# A minibinder on the strand edge and flanking helices of RimI

The surface this binder covers on RimI, a ribosomal protein S18 acetylase from Thalassospira, consists of an exposed strand near the N terminus, the loop and short helix that follow it, and a helix to either side. The binder is an 82-residue miniprotein.

Target sequence: MTSSPVPYEIRTAVPDDLPRLIDLIADHADFERQTVNRAHLAENLPRYLFGADARLSVMVAGRGGELVGYGAASIEFSTWKAACFLHLDCLYLAPQSRGAGLGARMLAAFENLARQQNLGWMEWQTPDWNIDAARFYERNGARALPKLRFAKTLSHIPSR

Starting binder: MVRIRRQEVGGRLYVVLEVRADDSGFIMNFVVELPDDEAVARFMDFLAAKDPERFEDLSYEEARRLFRRLVREFIRRVEEER

In silico complex, binder last:
């Protein structure tokens, strides 16, 4: 019989989170069969979280100093609605932290953040093969909107 | 509960204002990067003199705007000393 653990805490990120947050980002990318450049993240991510160029709101989930999940969001604009909305770029929980409702709590924290900023809706994406995530999102009131995502590499922009 | 802390990661120095509101259960953290320990110490003293406990009574958006305003005020004062 295991003892009851301390409840998970959800909070906005702080700089001390960066090493573990980069690990979680790498685990998240690996889950989606992608890779990330950890050195690039360590060098560049801090200014977009905490600097004058901050563009992301990051929340972390953890207990006892151990982070087990993160979410990252930005404010984007919809031309058709002439209004801003919250774009949830990432939401990831480590496998050992799943099945305890923490995902719904993280989503609710971003919903609350959006409401406090007077944003009327949220949008995000999940890979089409991730059926479990899609079911989770629908259970939490989201509706899937099928579209193709296109990307084009721009090979002539120098690193600056 | 409000706490002002120094953090250092990857050679960069930060001040963190941690705010735990009594009724939300959500912990808000406001962060600024500063160039050296003198600036860190000065900013921590600056924040402590600005009644930081008032952050406990603010919504996230109100607290965010206040923090940004205080950071700009601090930077302006430092620049005027040059």
């Amino acid at each position: 019989m295991t003892s009851s653990p301390v409840p998970y805490e959800i909070r906005t990120a702080v700089p001390d989170d960066l090493p573990r947050l980069i690990d979680l980002i790498a685990d998240h990318a690996d889950f989606e069969r992608q890779t990330v450049n950890r050195a690039h993240l360590a060098e560049n991510l801090p200014r977009y979280l905490f600097g004058a160029d901050a563009r992301l709101s990051v929340m972390v989930a953890g207990r006892g100093g151990e982070l087990v999940g993160y979410g990252a969001a930005s404010i984007e604009f919809s031309t058709w609605k002439a209004a801003c909305f919250l774009h949830l770029d990432c939401l990831y929980l480590a496998p050992q932290s799943r099945g305890a409702g923490l995902g719904a709590r993280m989503l609710a924290a971003f919903e609350n953040l959006a409401r406090q900023q007077n944003l009327g809706w949220m949008e995000w994406q999940t890979p089409d093969w991730n059926i479990d995530a899609a079911r989770f999102y629908e259970r939490n009131g989201a509706r899937a909107l099928p579209k193709l995502r296109f990307a084009k590499t721009l090979s002539h922009i120098p690193s600056r | 509960m409000v706490r002002i802390r120094r953090q250092e990661v990857g050679g960069r120095l930060y001040v963190v204002l941690e705010v735990r509101a009594d009724d939300s259960g959500f912990i808000m953290n406001f962060v600024v990067e500063l160039p050296d320990d003198e600036a860190v110490a000065r900013f921590m003293d600056f924040l402590a003199a600005k009644d930081p406990e008032r952050f406990e009574d603010l919504s996230y958006e109100e607290a965010r705007r206040l923090f940004r305003r205080l950071v700009r005020e601090f930077i302006r004062r430092v620049e005027e000393e040059r």

Nothing here is measured in the lab: the structures are computed, and each effect is called from a prediction of the interface.

At the start, binder strand 3 runs along the target's strand, with I27 and N29 hydrogen bonding to target T12. The binder's sheet covers target V14, P15 and F50, while binder Y60, in helix 3, reaches target L113 and Q116. Each mutant is made from the reference, the best design so far, and compared with it.

## The sheet face and its surroundings

The first mutant carries Q7->L and E33->D, and in terms of predicted binding it is a large step backward. Binder Q7, in strand 1, lies against target V14, P15 and D16 and hydrogen bonds to the D16 backbone, whereas E33, in strand 3, has no consistent contact. The mutant cannot be placed reliably on the target, so there are no new contacts to read. Leucine lacks the amide for that hydrogen bond, which makes it the likelier culprit, though the substitutions are not separated.

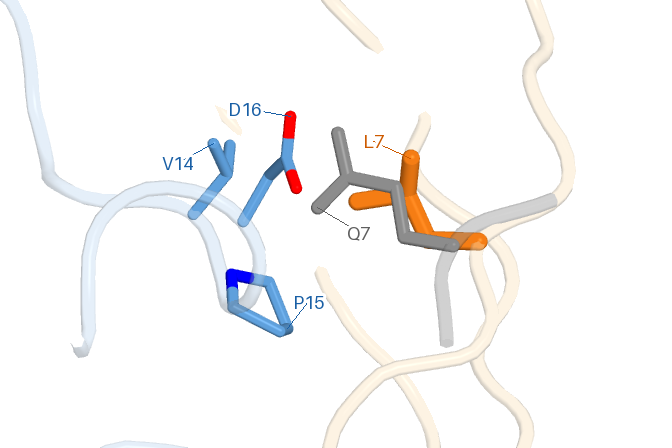
Q7->L beside target V14, P15 and D16, with the old side chain in gray, the new one in orange and target residues in blue. Throughout, dashed lines are the polar contacts of just the one model drawn; the text goes by what most predictions agree on, which may be fewer bonds.

R12->E with V31->W is expected to weaken binding greatly. Binder R12, in strand 2, only grazes target E43, P46 and R47, while V31, in strand 3, rests on P15 and F50. Again no dependable complex emerges. Tryptophan may be too large for the space valine fills, and the charge reversal puts an acid near target E43; either could contribute.

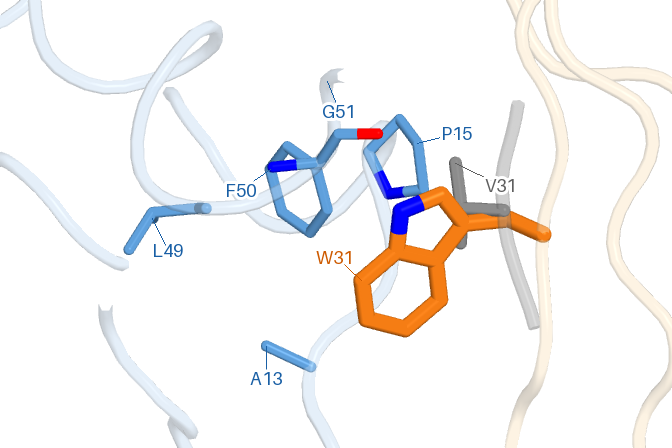
V31->W with target A13, P15, L49, F50 and G51.

With N29->R and S59->N, predicted affinity is far lower than that of the reference. Binder N29 hydrogen bonds with target T12 through both backbone and side chain, and lies against V14. S59, in the loop before helix 3, just brushes target Q116. The mutant's position is uncertain, but I suspect the arginine, which is long and charged where a short amide reaches the target backbone.

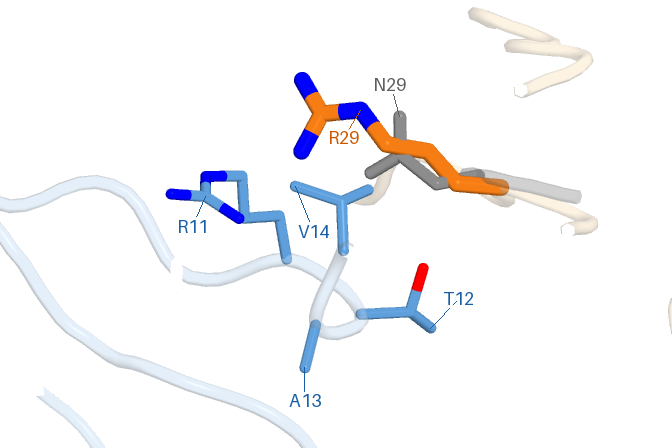
N29->R with target R11, T12, A13 and V14.

R20->K together with V31->M is a major setback for modelled binding. Binder R20, in a loop, forms a salt bridge with target E9. Lysine keeps the charge but changes its reach and geometry, and methionine puts a longer, flexible chain where valine meets target P15 and F50. With no trustworthy arrangement to inspect, neither can be singled out.

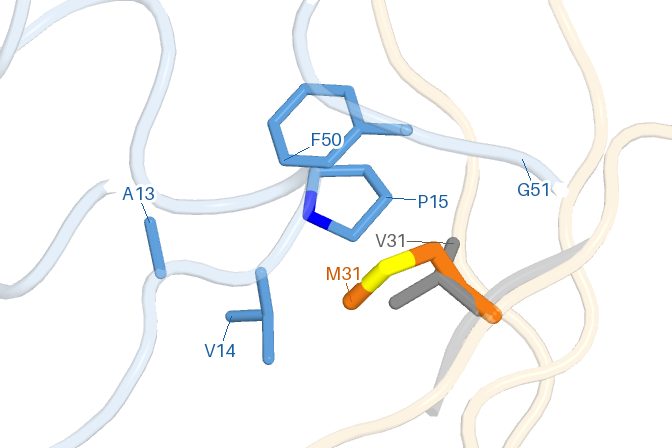
V31->M with target A13, V14, P15, F50 and G51.

Y14->K, made alone, is expected to weaken binding severely. Binder Y14, in strand 2, lays its ring against target P15 and F50, and the lysine mutant finds no well-defined binding mode. Proline and phenylalanine are good partners for an aromatic ring and offer nothing to a charged amine, which probably explains the loss.

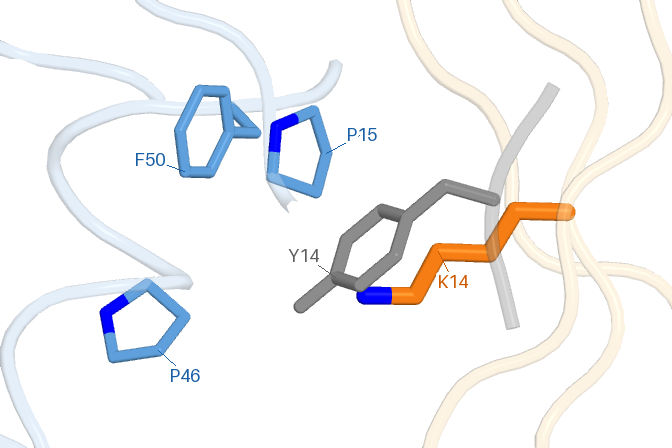
Y14->K with target P15, P46 and F50.

The mutant with V31->Y and Y60->L appears, in the prediction, to have much lower affinity than the reference. Tyrosine adds bulk at target P15 and F50, while leucine removes the ring that binder Y60 sets against target L113. Y60 also bonds to target Q116, but through its backbone, which leucine could in principle still do. The complex is too uncertain to apportion blame, and the starting design remains the reference.

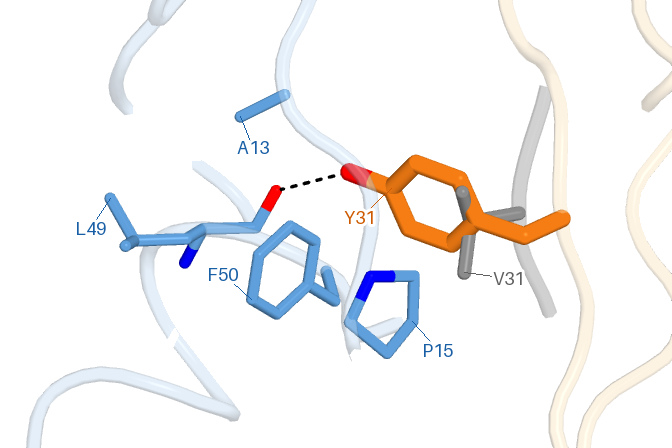
V31->Y with target A13, P15, L49 and F50.

## The start of helix 3

In terms of predicted binding, S59->T with E61->V is an improvement. Binder S59 and E61 make only glancing contact, the first with target Q116 and the second with Q116 and Q117. Now T59 settles against Q116, and V61 lies against both glutamines while its backbone hydrogen bonds to Q116. Compact, branched side chains seem to let this corner sit closer to the target helix. The credit belongs to the pair, and both are carried into the new reference.

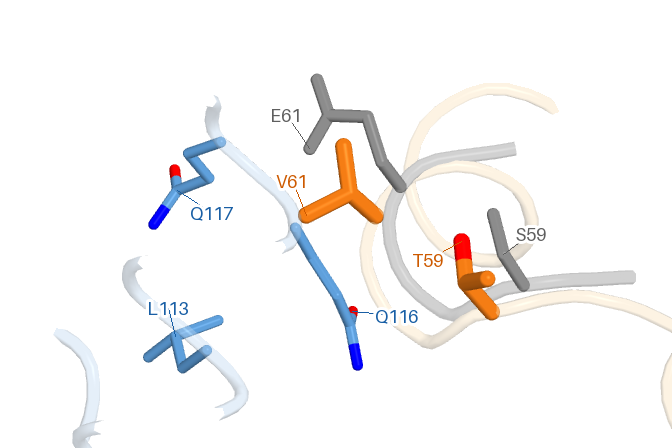
E61->V and S59->T with target L113, Q116 and Q117.

## The paired strands

I27->W is expected to weaken binding. In the reference, binder I27 makes backbone hydrogen bonds with target I10 and T12, and its side chain contacts E9 and R11. Tryptophan keeps the strand pairing and the R11 contact but loses E9, and the salt bridge from binder R20 to E9 disappears too. The large ring seems to disturb the arrangement around that glutamate.

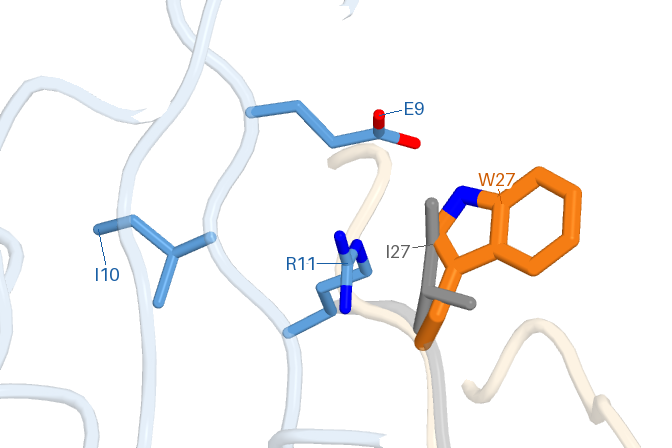
I27->W with target E9, I10 and R11.

Computed affinity falls far below the reference with V16->I and M28->L. Binder V16, in strand 2, contacts target V14, and isoleucine adds P15. At position 28, in strand 3, methionine skims target T12, while leucine skims L113 as well. Binder F26 also gains target A109. These contacts do not explain the loss, and they show that touching more of the target need not help.

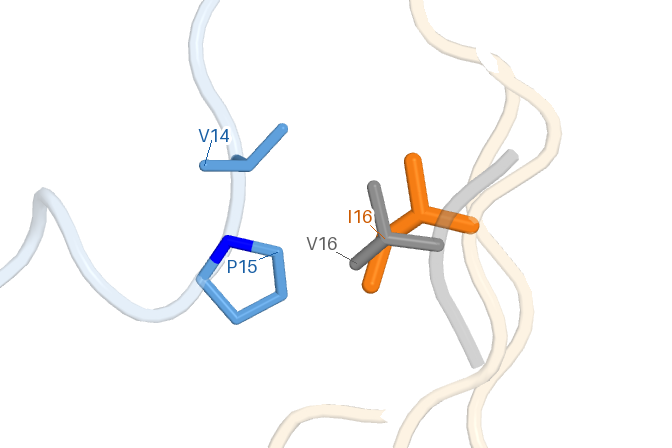
V16->I with target V14 and P15.

## Along helix 3

A63->G with E80->A is a step forward for predicted binding. Both positions are in binder helix 3, and neither holds a contact with the target before or after. An indirect effect on the helix or on overall charge is possible, but the contacts give no explanation. Both substitutions join the reference.

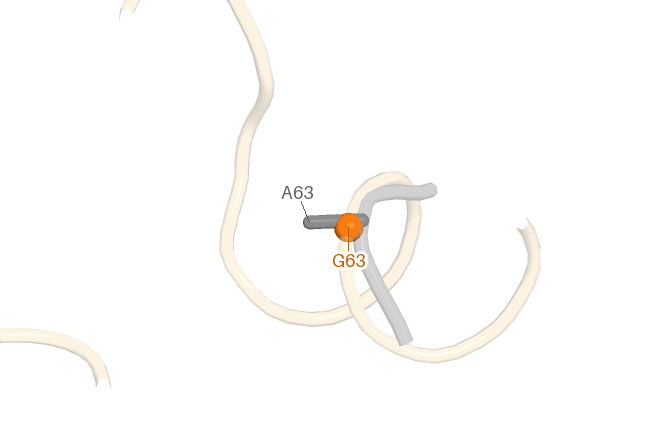
A63->G, with no target residue close enough to be drawn.

V61->N is expected to weaken binding sharply. Binder V61 lies against target Q116 and Q117, with a backbone hydrogen bond to Q116; asparagine loses that bond and retains only a faint touch on Q116. Since this substitution stands alone, position 61 clearly matters in the model. Glutamines may look like partners for another amide, but here they seem to serve better as a surface for a nonpolar side chain.

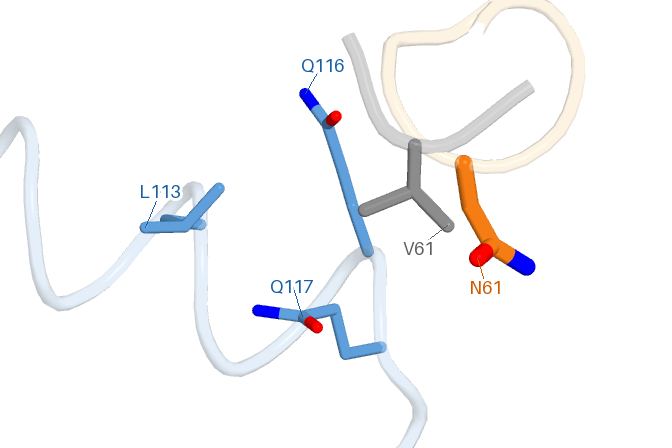
V61->N with target L113, Q116 and Q117.

## Around target P15 and D16

With Q7->K and V31->M, affinity is predicted to be far lower. In the current reference, binder Q7 hydrogen bonds to both the backbone and the side chain of target D16, and V31 still rests on P15 and F50. The mutant has no reliable placement. Lysine might have paired with the aspartate, but no benefit shows in this combination. Methionine at 31 has now appeared in two strongly disfavored mutants, which casts suspicion on it without isolating it.

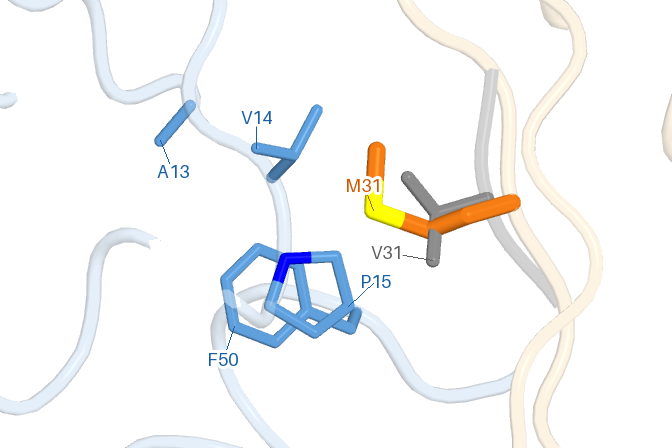
V31->M with target A13, V14, P15 and F50.

Q7->N with V61->A is a step backward in modelled binding. Binder N7 preserves the hydrogen bonds to target D16 and the contact with P15, but no longer reaches V14. A61 keeps the backbone bond and contact with target Q116 but gives up Q117. A hydrogen bond that the reference makes from binder R12 to the backbone of target E43 also goes. Each shorter side chain seems to keep the right chemistry while covering less surface, and their shares of the loss are unknown.

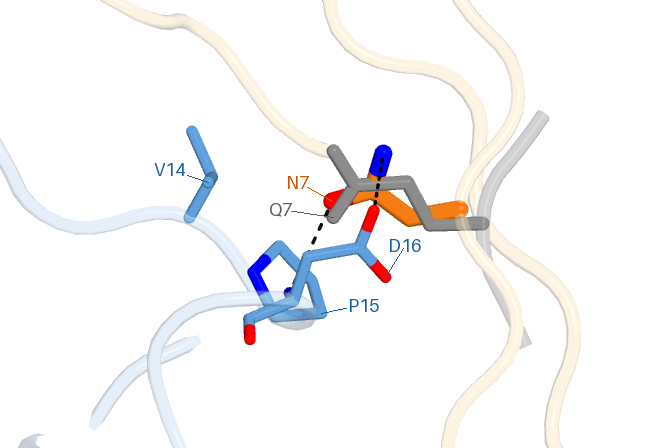
Q7->N with target V14, P15 and D16.

## The loop before strand 3 and the rim

D23->K is expected to improve binding. Neither aspartate nor lysine at this binder loop position holds a target contact, but the neighbors change. Binder S24 gains a backbone hydrogen bond to target N112 and a side-chain one to Q116. Binder F26 gains target A109 and leaves R11, and the bond from binder R12 to target E43 is lost. The substitution plausibly resettles the loop against the target helix, and it is kept in the reference.

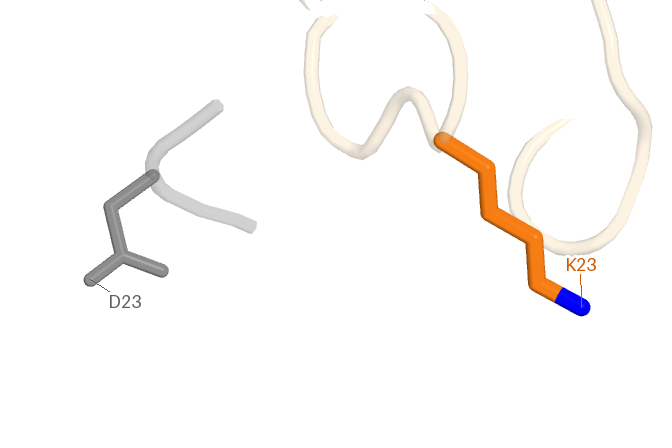
D23->K, with the old binder laid onto the new pose and no target residue near enough to be drawn.

The mutant with G25->R and E33->Y has lower predicted affinity than the reference. Binder G25 scarcely meets target N112, whereas arginine lies against A108 and N112, but S24 loses its hydrogen bonds to N112 and Q116. Tyrosine at 33 drops the glutamate's marginal contact with target F50. The loop may need glycine's small size or flexibility to position S24, although the tyrosine could also contribute.

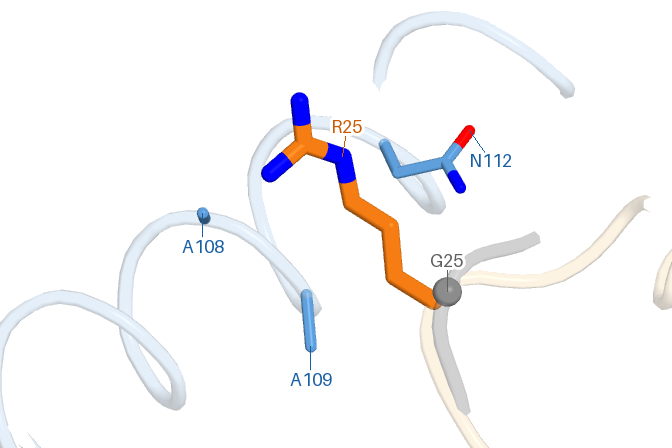
G25->R with target A108, A109 and N112.

For predicted binding, E33->M is neither a clear gain nor a clear loss. Binder E33 grazes target F50, methionine grazes P46 and F50, and binder R12 regains its bond to the E43 backbone. The position seems too peripheral for this exchange to matter much, and the reference keeps glutamate.

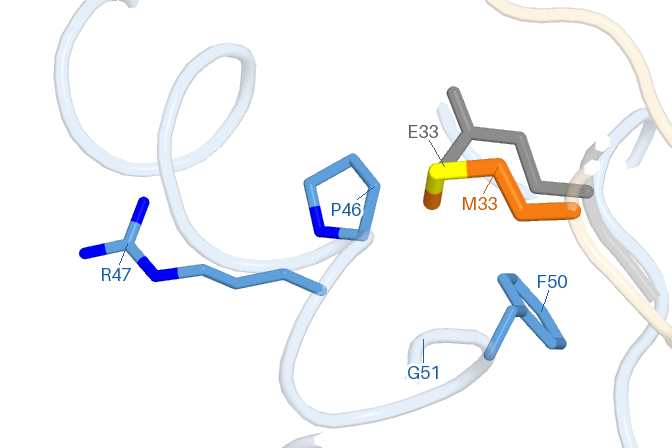
E33->M with target P46, R47, F50 and G51.

## The assembled interface

The best design carries D23->K, S59->T, E61->V, A63->G and E80->A. It is predicted to bind far better than the start, with a confidently modelled interface.

Final binder: MVRIRRQEVGGRLYVVLEVRADKSGFIMNFVVELPDDEAVARFMDFLAAKDPERFEDLTYVEGRRLFRRLVREFIRRVEAER

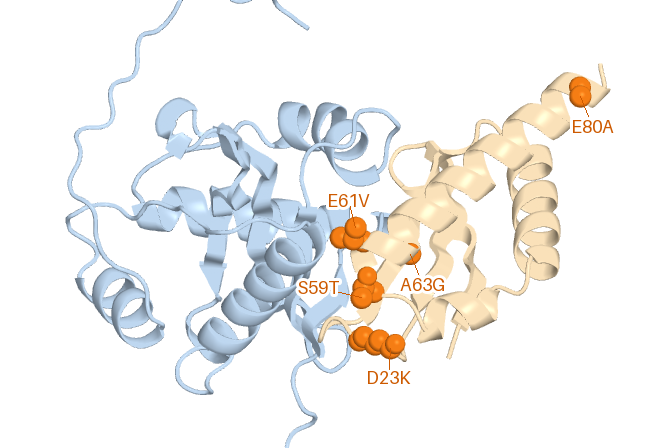
The whole final complex, with the target in pale blue, the binder in pale orange and side chains that differ from the start as orange spheres.

## What this target wants

The predictions favor a binder strand paired with target I10 and T12, with isoleucine rather than tryptophan at binder 27. The best design supports this pairing with N29 bonded to T12, R20 bridged to E9, and F26 against I10, T12, M59 and A109.

Over target V14, P15 and F50, they favor the original nonpolar surface: the Y14 ring, with valines at binder 9, 16 and 31, and Q7 reaching target D16 alongside. Lysine at 14 is to be avoided. Larger residues at 16 or 31 and replacements of Q7, R20, N29 or Y60 also fare poorly, though only ever tested alongside another substitution.

At the target helix bearing N112, L113, Q116 and Q117, the models prefer T59, Y60 and a compact nonpolar residue at binder 61, valine rather than asparagine. They also favor K23 and G25 in a loop that lets S24 hydrogen bond to that helix. Extra contact gained at the expense of those bonds is not expected to pay.